# Designing a nanobody against a Paracoccus yeei histidine kinase

Our target is a histidine kinase from Paracoccus yeei, possibly a single domain of it: MNIQTNEPRSFADASLHVILADLQCKAAHIDALARAIENMLLSKSPDHMIIAGVASAIVMLTSDMDKEFDKIESPEGGAA

Our starting nanobody, numbered sequentially along its chain: DVQLVESGGGLVQPGGSLRLSCAASGDIFILIVMGWYRQAPGKQRELVATITTQGDTNYADSVKGRFTISRDNAKNTVYLQMNSLRPEDTAVYYCNADVFDIELGFLDYWGQGTLVTVSS

Folding the sequences together gives this model.
Amino acid sequence: MNIQTNEPRSFADASLHVILADLQCKAAHIDALARAIENMLLSKSPDHMIIAGVASAIVMLTSDMDKEFDKIESPEGGAA
Amino acid sequence: DVQLVESGGGLVQPGGSLRLSCAASGDIFILIVMGWYRQAPGKQRELVATITTQGDTNYADSVKGRFTISRDNAKNTVYLQMNSLRPEDTAVYYCNADVFDIELGFLDYWGQGTLVTVSS
Repeated sequence: MNIQTNEPRSFADASLHVILADLQCKAAHIDALARAIENMLLSKSPDHMIIAGVASAIVMLTSDMDKEFDKIESPEGGAA
Repeated sequence: DVQLVESGGGLVQPGGSLRLSCAASGDIFILIVMGWYRQAPGKQRELVATITTQGDTNYADSVKGRFTISRDNAKNTVYLQMNSLRPEDTAVYYCNADVFDIELGFLDYWGQGTLVTVSS
């Protein structure tokens, strides 16, 4: 999902909008998952396996975000 | 919606081995935990094994050392390797996925089950 201007400044600018949208989506999911952990820990019957699963999913999302940041560093094919 | 398709069940002699598979497809939410449960005739459904996306596992005491759960994140598939099977392992085995949707919260899905019969 891209928001484009009438005057793209470079090829990298168009790709940047896609990367930033993906990062924002992942951040929203991490926020929701972290709040779910907090709520479960405050409950009377915390489910330890679900809490571990949520934490595991957060780790995966942050790793994916790190890879998205790598795309900003190397937008044209990954020579680092 | 998520669809879970189990395979690999069947008839096996005591001491034998089977490998169950469960492939998740459809509109994939954030996977939290996947796992296997089983239900023998006249008994309650019980946990067998669970696994997180980072590979953290949990096993029922009755299967520790004999069963191994694993996953292939690229295929959204989990496996249950069942070794040293015993007649008391006879049951319908169900795949389960606990997922998270940002709008709906936690949801869980179940497969249709695959029958494992351990008999001489």

Every structure and binding outcome we discuss comes from computation, not measurement.

## 1. Thr53→Val

We begin in the binder's CDR2, where Thr53 hydrogen-bonds to the target's Ser56 and rests against its Met60. Carrying valine, the binder forms a stronger predicted interaction than the starting design, and becomes our baseline.

Valine touches both residues without the hydroxyl. A nonpolar group probably suits the neighboring methionine better.

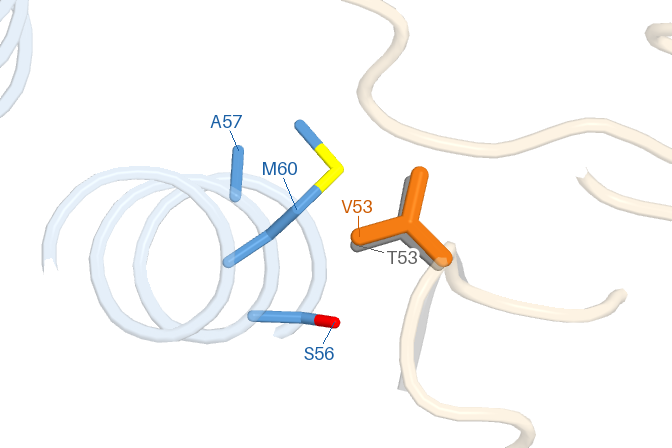
Thr53→Val beside Ser56, Ala57 and Met60, with the old side chain gray, the new one orange and target residues blue. Only one of the repeated predictions is pictured each time, with dashes for its possible hydrogen bonds; only those that persist from model to model count as bonds in the text.

## 2. Phe106→Trp

Over in CDR3, Phe106 lies against the target's Ala36, Met40, Ile50 and Val54. Tryptophan likely makes the binder far looser than the baseline, so we keep phenylalanine.

No reliable pose emerges. The larger ring may simply not fit this hydrophobic patch.

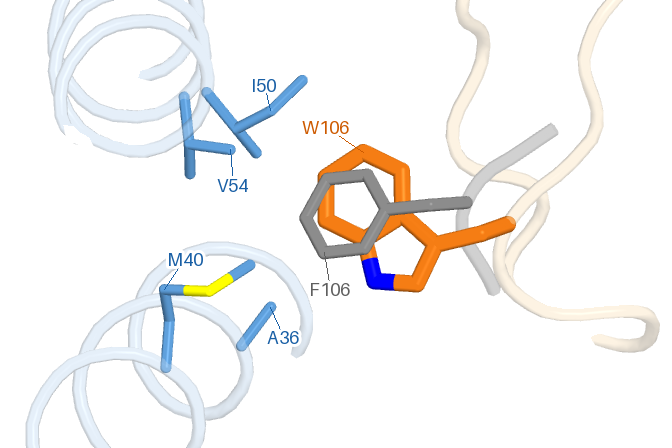
Phe106→Trp with target residues Ala36, Met40, Ile50 and Val54.

## 3. Thr50→Trp

Thr50, in CDR2, touches only the target's Met49. With tryptophan there, the binder is predicted to bind more readily, and this becomes the baseline.

The ring keeps Met49 and reaches Ala52, presumably burying nonpolar surface that threonine leaves uncovered.

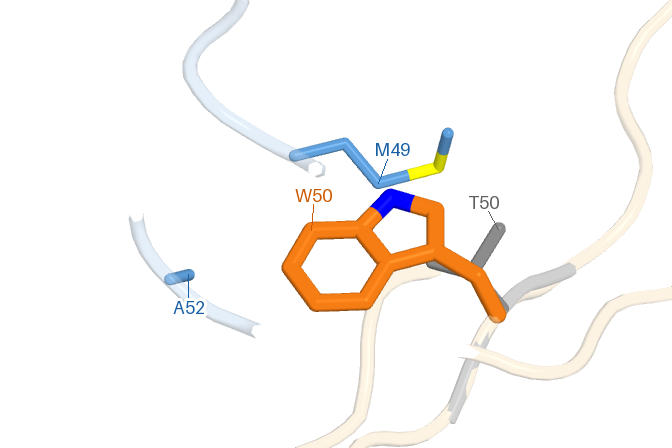
Thr50→Trp with the target's Met49 and Ala52.

## 4. Thr52→Arg

Nearby, the binder's Thr52 sits against the target's Gly53 and hydrogen-bonds to its Ser56. Carrying arginine, the binder forms a much weaker predicted interaction than the baseline, and threonine stays.

The model cannot place the binder with confidence. So close to the target helix, a long, charged side chain probably lacks room.

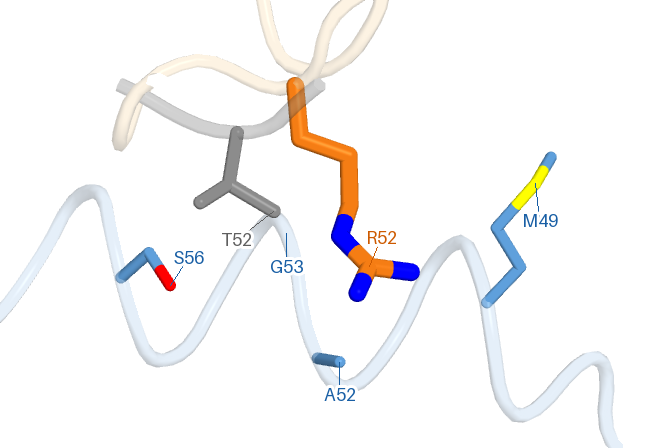
Thr52→Arg with target residues Met49, Ala52, Gly53 and Ser56.

## 5. Ile30→Val

Now to CDR1, where Ile30 touches the target's His29. Valine is predicted to leave the binder neither tighter nor looser, so the baseline stands.

It still reaches His29, suggesting that isoleucine's extra carbon contributes little.

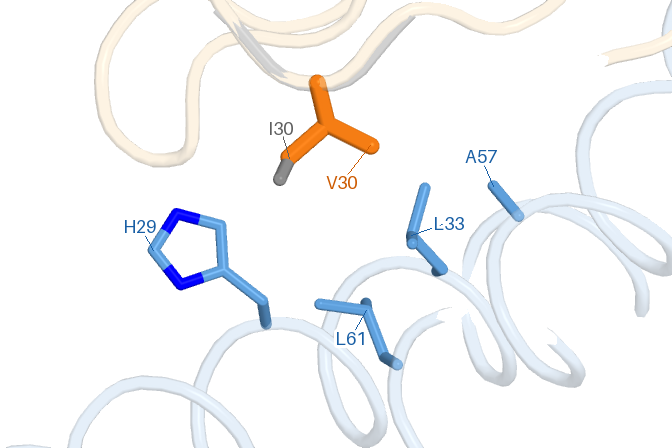
Ile30→Val near the target's His29, Leu33, Ala57 and Leu61.

## 6. Asp98→Arg

Asp98, in CDR3, lies against the target's Ile50. With arginine instead, the binder is expected to bind about as before, and we keep aspartate.

Arginine also meets Ile50, while the binder's Phe106 loses the target's Met40. Notice that we have reversed a charge to little effect, so charge is probably not decisive here.

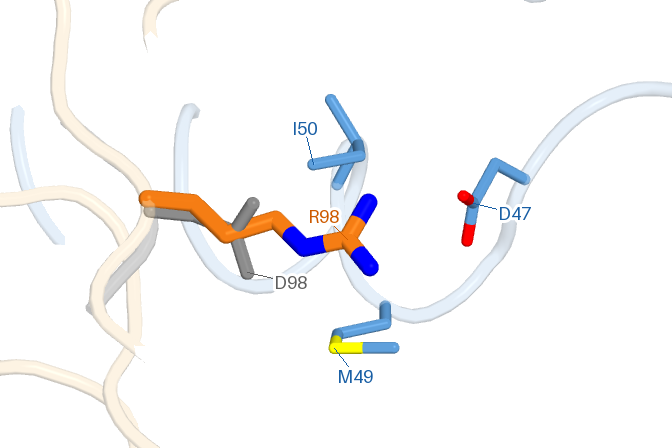
Asp98→Arg near the target's Asp47, Met49 and Ile50.

## 7. Thr52→Asp

Back to Thr52, which contacts the target's Gly53 and Ser56. Carrying aspartate, the binder's predicted interaction is far weaker than the baseline's, and we drop the swap.

There is no dependable pose. Aspartate is close to threonine in size, so bulk cannot be the whole story; burying a charge may also be costly.

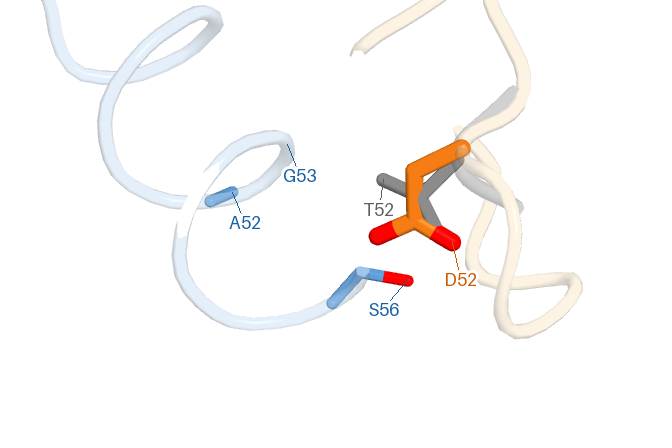
Thr52→Asp, overlaid on the baseline's pose, with the target's Ala52, Gly53 and Ser56.

## 8. Ile102→Thr

Ile102, in CDR3, covers the target's Ala28, His29 and Ala32. Threonine likely makes the binder much looser, so isoleucine remains.

The prediction yields no trustworthy arrangement. Alanines offer only methyl groups as side chains, and a shorter, more polar partner probably covers them poorly.

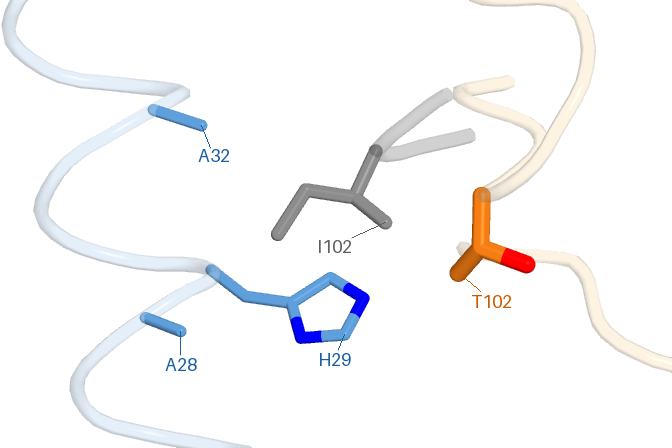
Ile102→Thr, overlaid on the baseline's pose, with the target's Ala28, His29 and Ala32.

## 9. Ile32→Val + Trp50→Thr + Gln54→Leu

Ile32, in CDR1, touches the target's Gly53 and Val54, and Trp50 covers its Met49 and Ala52. Gln54, in CDR2, meets the target's Ser56 and Val59, hydrogen-bonding to the serine through its own backbone. With these swaps, the binder is predicted to bind less readily, and the baseline holds.

Val32 keeps isoleucine's contacts, Thr50 gives up Ala52, and Leu54 gains Met60 but loses the hydrogen bond. Undoing the tryptophan is a plausible cause, given design 3, but we cannot separate the effects.

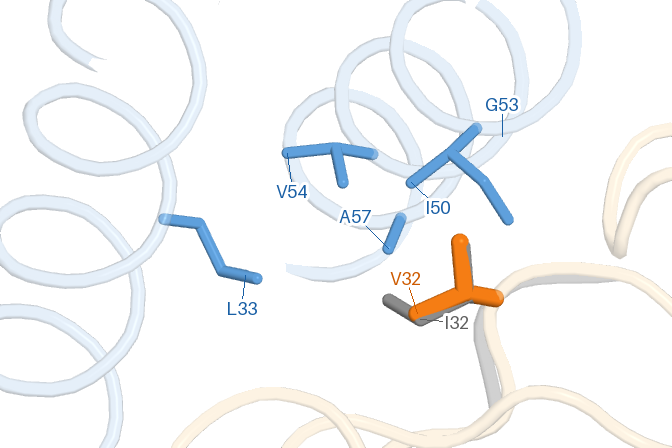
Ile32→Val with target residues Leu33, Ile50, Gly53, Val54 and Ala57.

## 10. Ile32→Tyr

Now take Ile32 alone, against the target's Gly53 and Val54. Carrying tyrosine, the binder forms a far weaker predicted interaction than the baseline, so isoleucine stays.

Tyrosine touches only Gly53. The binder's Ile30 moves from the target's His29 to its Met60, and Ile102 loses the target's Ala32. The ring seems to push neighboring loops out of place.

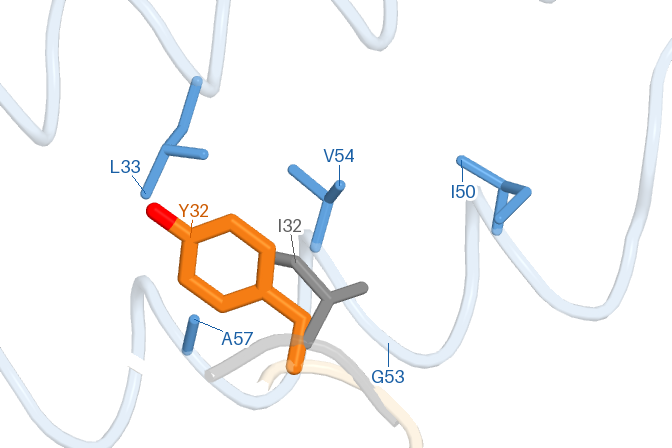
Ile32→Tyr with target residues Leu33, Ile50, Gly53, Val54 and Ala57.

## 11. Phe106→Leu

We return to Phe106 and its target partners Ala36, Met40, Ile50 and Val54. Leucine is predicted to make the binder neither tighter nor looser, and the baseline is unchanged.

Yet leucine touches only Ile50. Apparently a hydrophobic contact there is enough, and the ring's wider reach is dispensable.

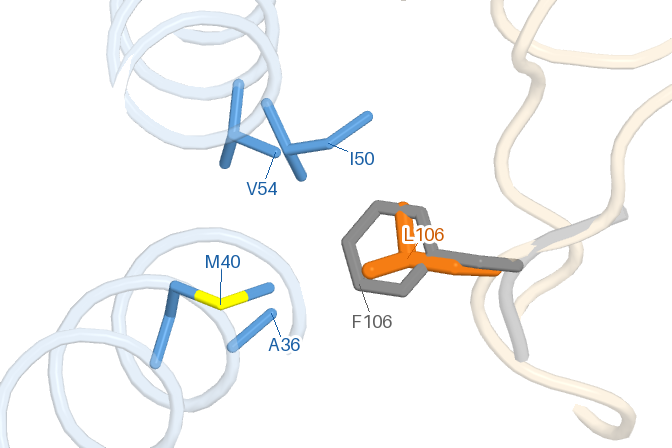
Phe106→Leu with target residues Ala36, Met40, Ile50 and Val54.

## 12. Ile32→Phe

Here we again replace Ile32, which faces the target's Gly53 and Val54. With phenylalanine, the binder is expected to bind far less readily, and we set it aside.

The ring keeps both contacts and adds the target's Ile50, while the binder's Gln54 gains Met60. But, as with tyrosine, Ile30 loses the target's His29 and Ile102 its Ala32. That points to ring bulk, rather than tyrosine's hydroxyl, as the problem.

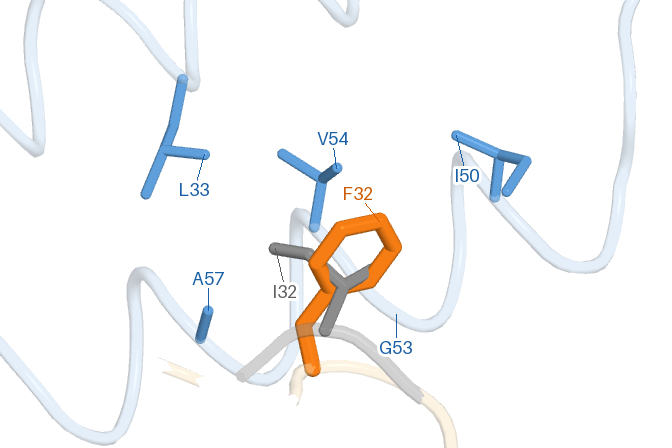
Ile32→Phe with target residues Leu33, Ile50, Gly53, Val54 and Ala57.

## 13. Gln54→Met

Gln54 touches the target's Ser56 and Val59, with that backbone hydrogen bond to the serine. Carrying methionine, the binder forms a predicted interaction that roughly matches the baseline's, so glutamine stays.

Methionine preserves all of this and adds the target's Met60, to no clear benefit. The backbone may matter more here than the side chain.

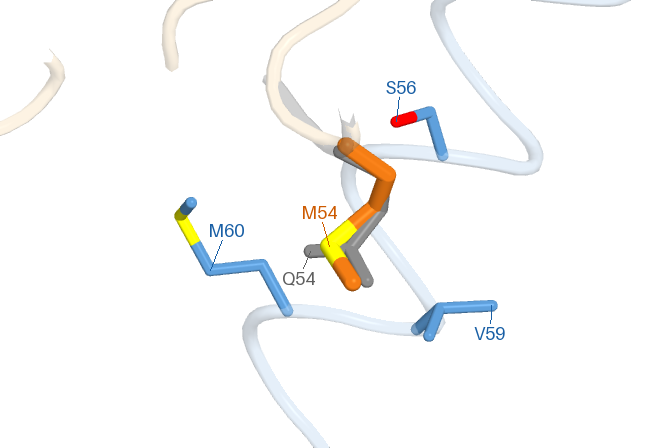
Gln54→Met with the target's Ser56, Val59 and Met60.

## 14. Phe106→Trp

This swap from design 2 now meets a baseline containing Trp50, with Phe106 still against the target's Ala36, Met40, Ile50 and Val54. Tryptophan likely makes the binder much looser, and is not kept.

This time we have a pose, with the ring touching only Ile50 and Val54. CDR1 shifts too: Phe29 takes over the target's His29, and Ile30 moves to its Met60. Accommodating tryptophan appears to disturb the wider fit.

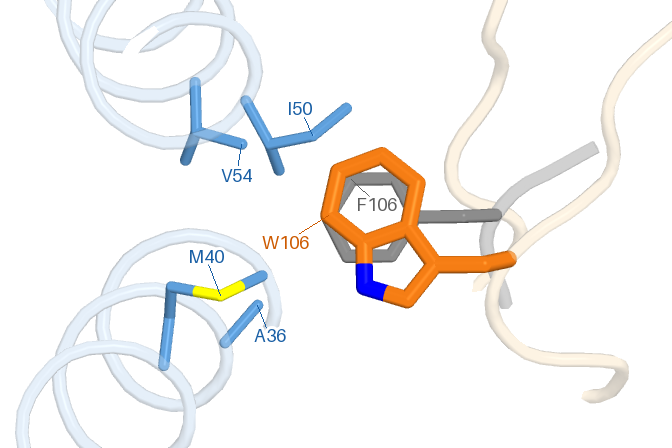
Phe106→Trp with target residues Ala36, Met40, Ile50 and Val54.

## 15. Ile32→Gln + Val53→Ser + Gln54→Ile

Ile32 meets the target's Gly53 and Val54, Val53 its Ser56 and Met60, and Gln54 its Ser56 and Val59. In this baseline, the binder's Val53 and Gln54 both hydrogen-bond to Ser56 through their backbones. With these swaps, the binder is predicted to bind far less readily, and we keep none.

Gln32 loses Val54. Ser53 hydrogen-bonds to the Ser56 backbone but leaves Met60, while Ile54 gains Met60 and loses its hydrogen bond. The binder's Phe29 replaces Ile30 at His29, and Phe100 gains the target's Ala36. Polar groups at 32 and 53 may be costly, though no swap is isolated.

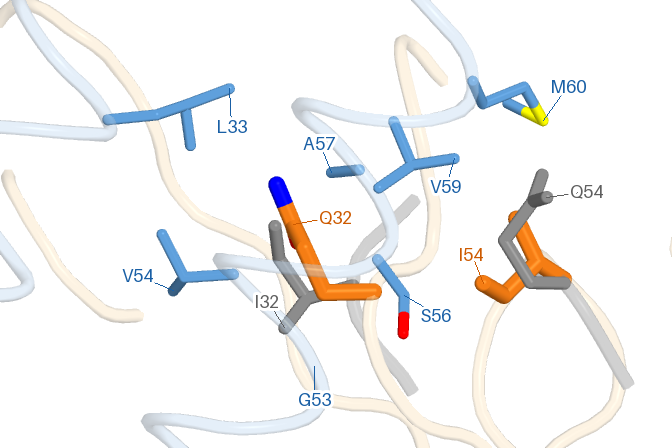
Ile32→Gln + Gln54→Ile near target residues including Gly53, Val54, Ser56, Val59 and Met60.

## 16. Thr52→Gly

Recall that Thr52 nestles against the target's Gly53 and hydrogen-bonds to its Ser56. Carrying glycine, the binder forms a much weaker predicted interaction than the baseline, and threonine is retained.

No convincing pose appears. Glycine brings neither bulk nor charge, so threonine probably contributes something of its own: a snug fit, a hydroxyl, or both.

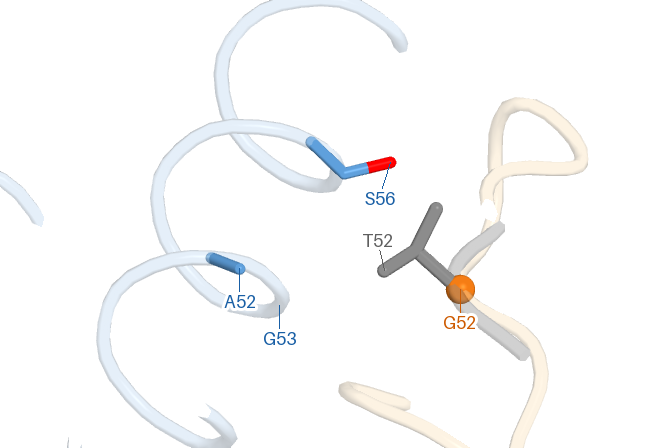
Thr52→Gly, overlaid on the baseline's pose, with the target's Ala52, Gly53 and Ser56.

## 17. Phe106→Glu

Phe106, remember, faces the target's Ala36, Met40, Ile50 and Val54. Glutamate likely makes the binder far looser, so the baseline stands.

The model finds no settled pose. Since leucine is tolerated, the trouble is probably a charge among nonpolar side chains, rather than the missing ring.

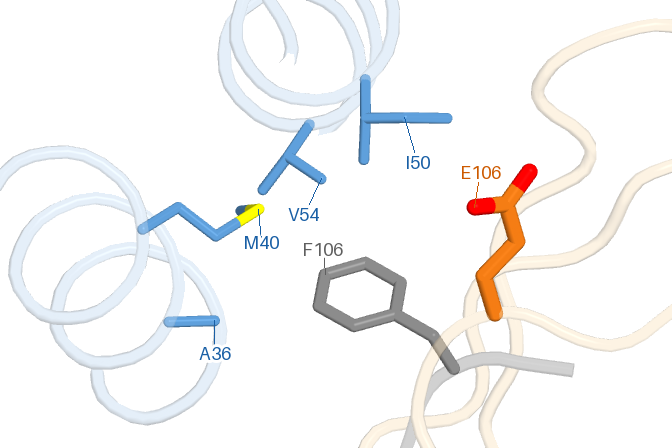
Phe106→Glu with target residues Ala36, Met40, Ile50 and Val54.

## 18. Val33→Ile + Asp98→Lys + Phe106→Ile

Val33, in CDR1, touches the target's Met49, Asp98 its Ile50, and Phe106 the patch from Ala36 to Val54. With these swaps, the binder is predicted to bind more readily, and we carry them all forward.

Ile33 adds the target's Gly53, Lys98 spans Met49 and Ile50, and Ile106 keeps only Ile50. The binder's Ile32 loses Val54. Closer packing around Met49 and Gly53 may explain the gain, but no single swap can take the credit.

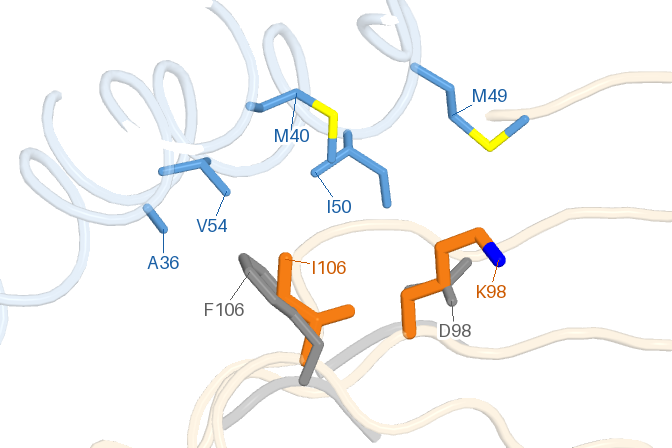
Phe106→Ile + Asp98→Lys with target residues Ala36, Met40, Met49, Ile50 and Val54.

## What this target wants

Design 18 is our best, carrying Val33→Ile + Thr50→Trp + Thr53→Val + Asp98→Lys + Phe106→Ile. Its predicted binding is far better than the starting design's, with moderate confidence in the modelled interface.

Here is its sequence: DVQLVESGGGLVQPGGSLRLSCAASGDIFILIIMGWYRQAPGKQRELVAWITVQGDTNYADSVKGRFTISRDNAKNTVYLQMNSLRPEDTAVYYCNAKVFDIELGILDYWGQGTLVTVSS

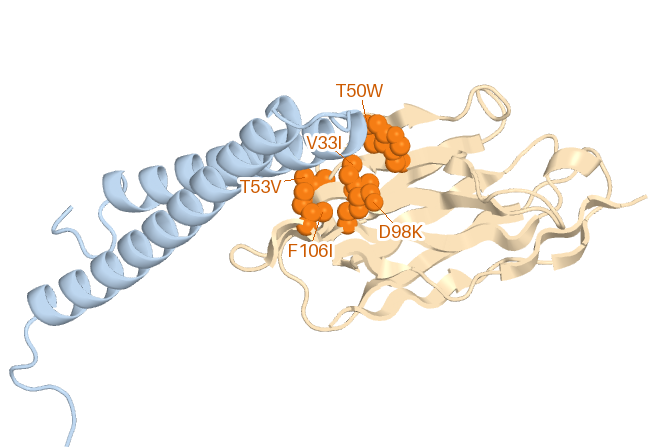
The final complex, with the target pale blue, the binder pale orange and side chains that differ from the start as orange spheres.

The predictions favor closely fitted, mostly nonpolar side chains against this target's helices. In CDR2, that means tryptophan at 50 over the target's Met49 and Ala52, valine at 53 against its Met60, and threonine at 52, hydrogen-bonded to its Ser56. In CDR3, they favor isoleucine at 102, beside Phe100, covering the target's Ala28, His29 and Ala32, and a medium-sized hydrophobic residue at 106 against its Ile50. In CDR1, they favor isoleucine at 32, facing the target's Gly53.

Binder positions 30, 54 and 98 appear more forgiving, and Ile33, Lys98 and Ile106 are supported only as a group. The predictions argue against aromatic rings at 32, charge or glycine at 52, threonine at 102, and tryptophan or glutamate at 106. Above all, they favor swaps that leave the neighboring loops seated, since extra contacts alone do not ensure tighter predicted binding.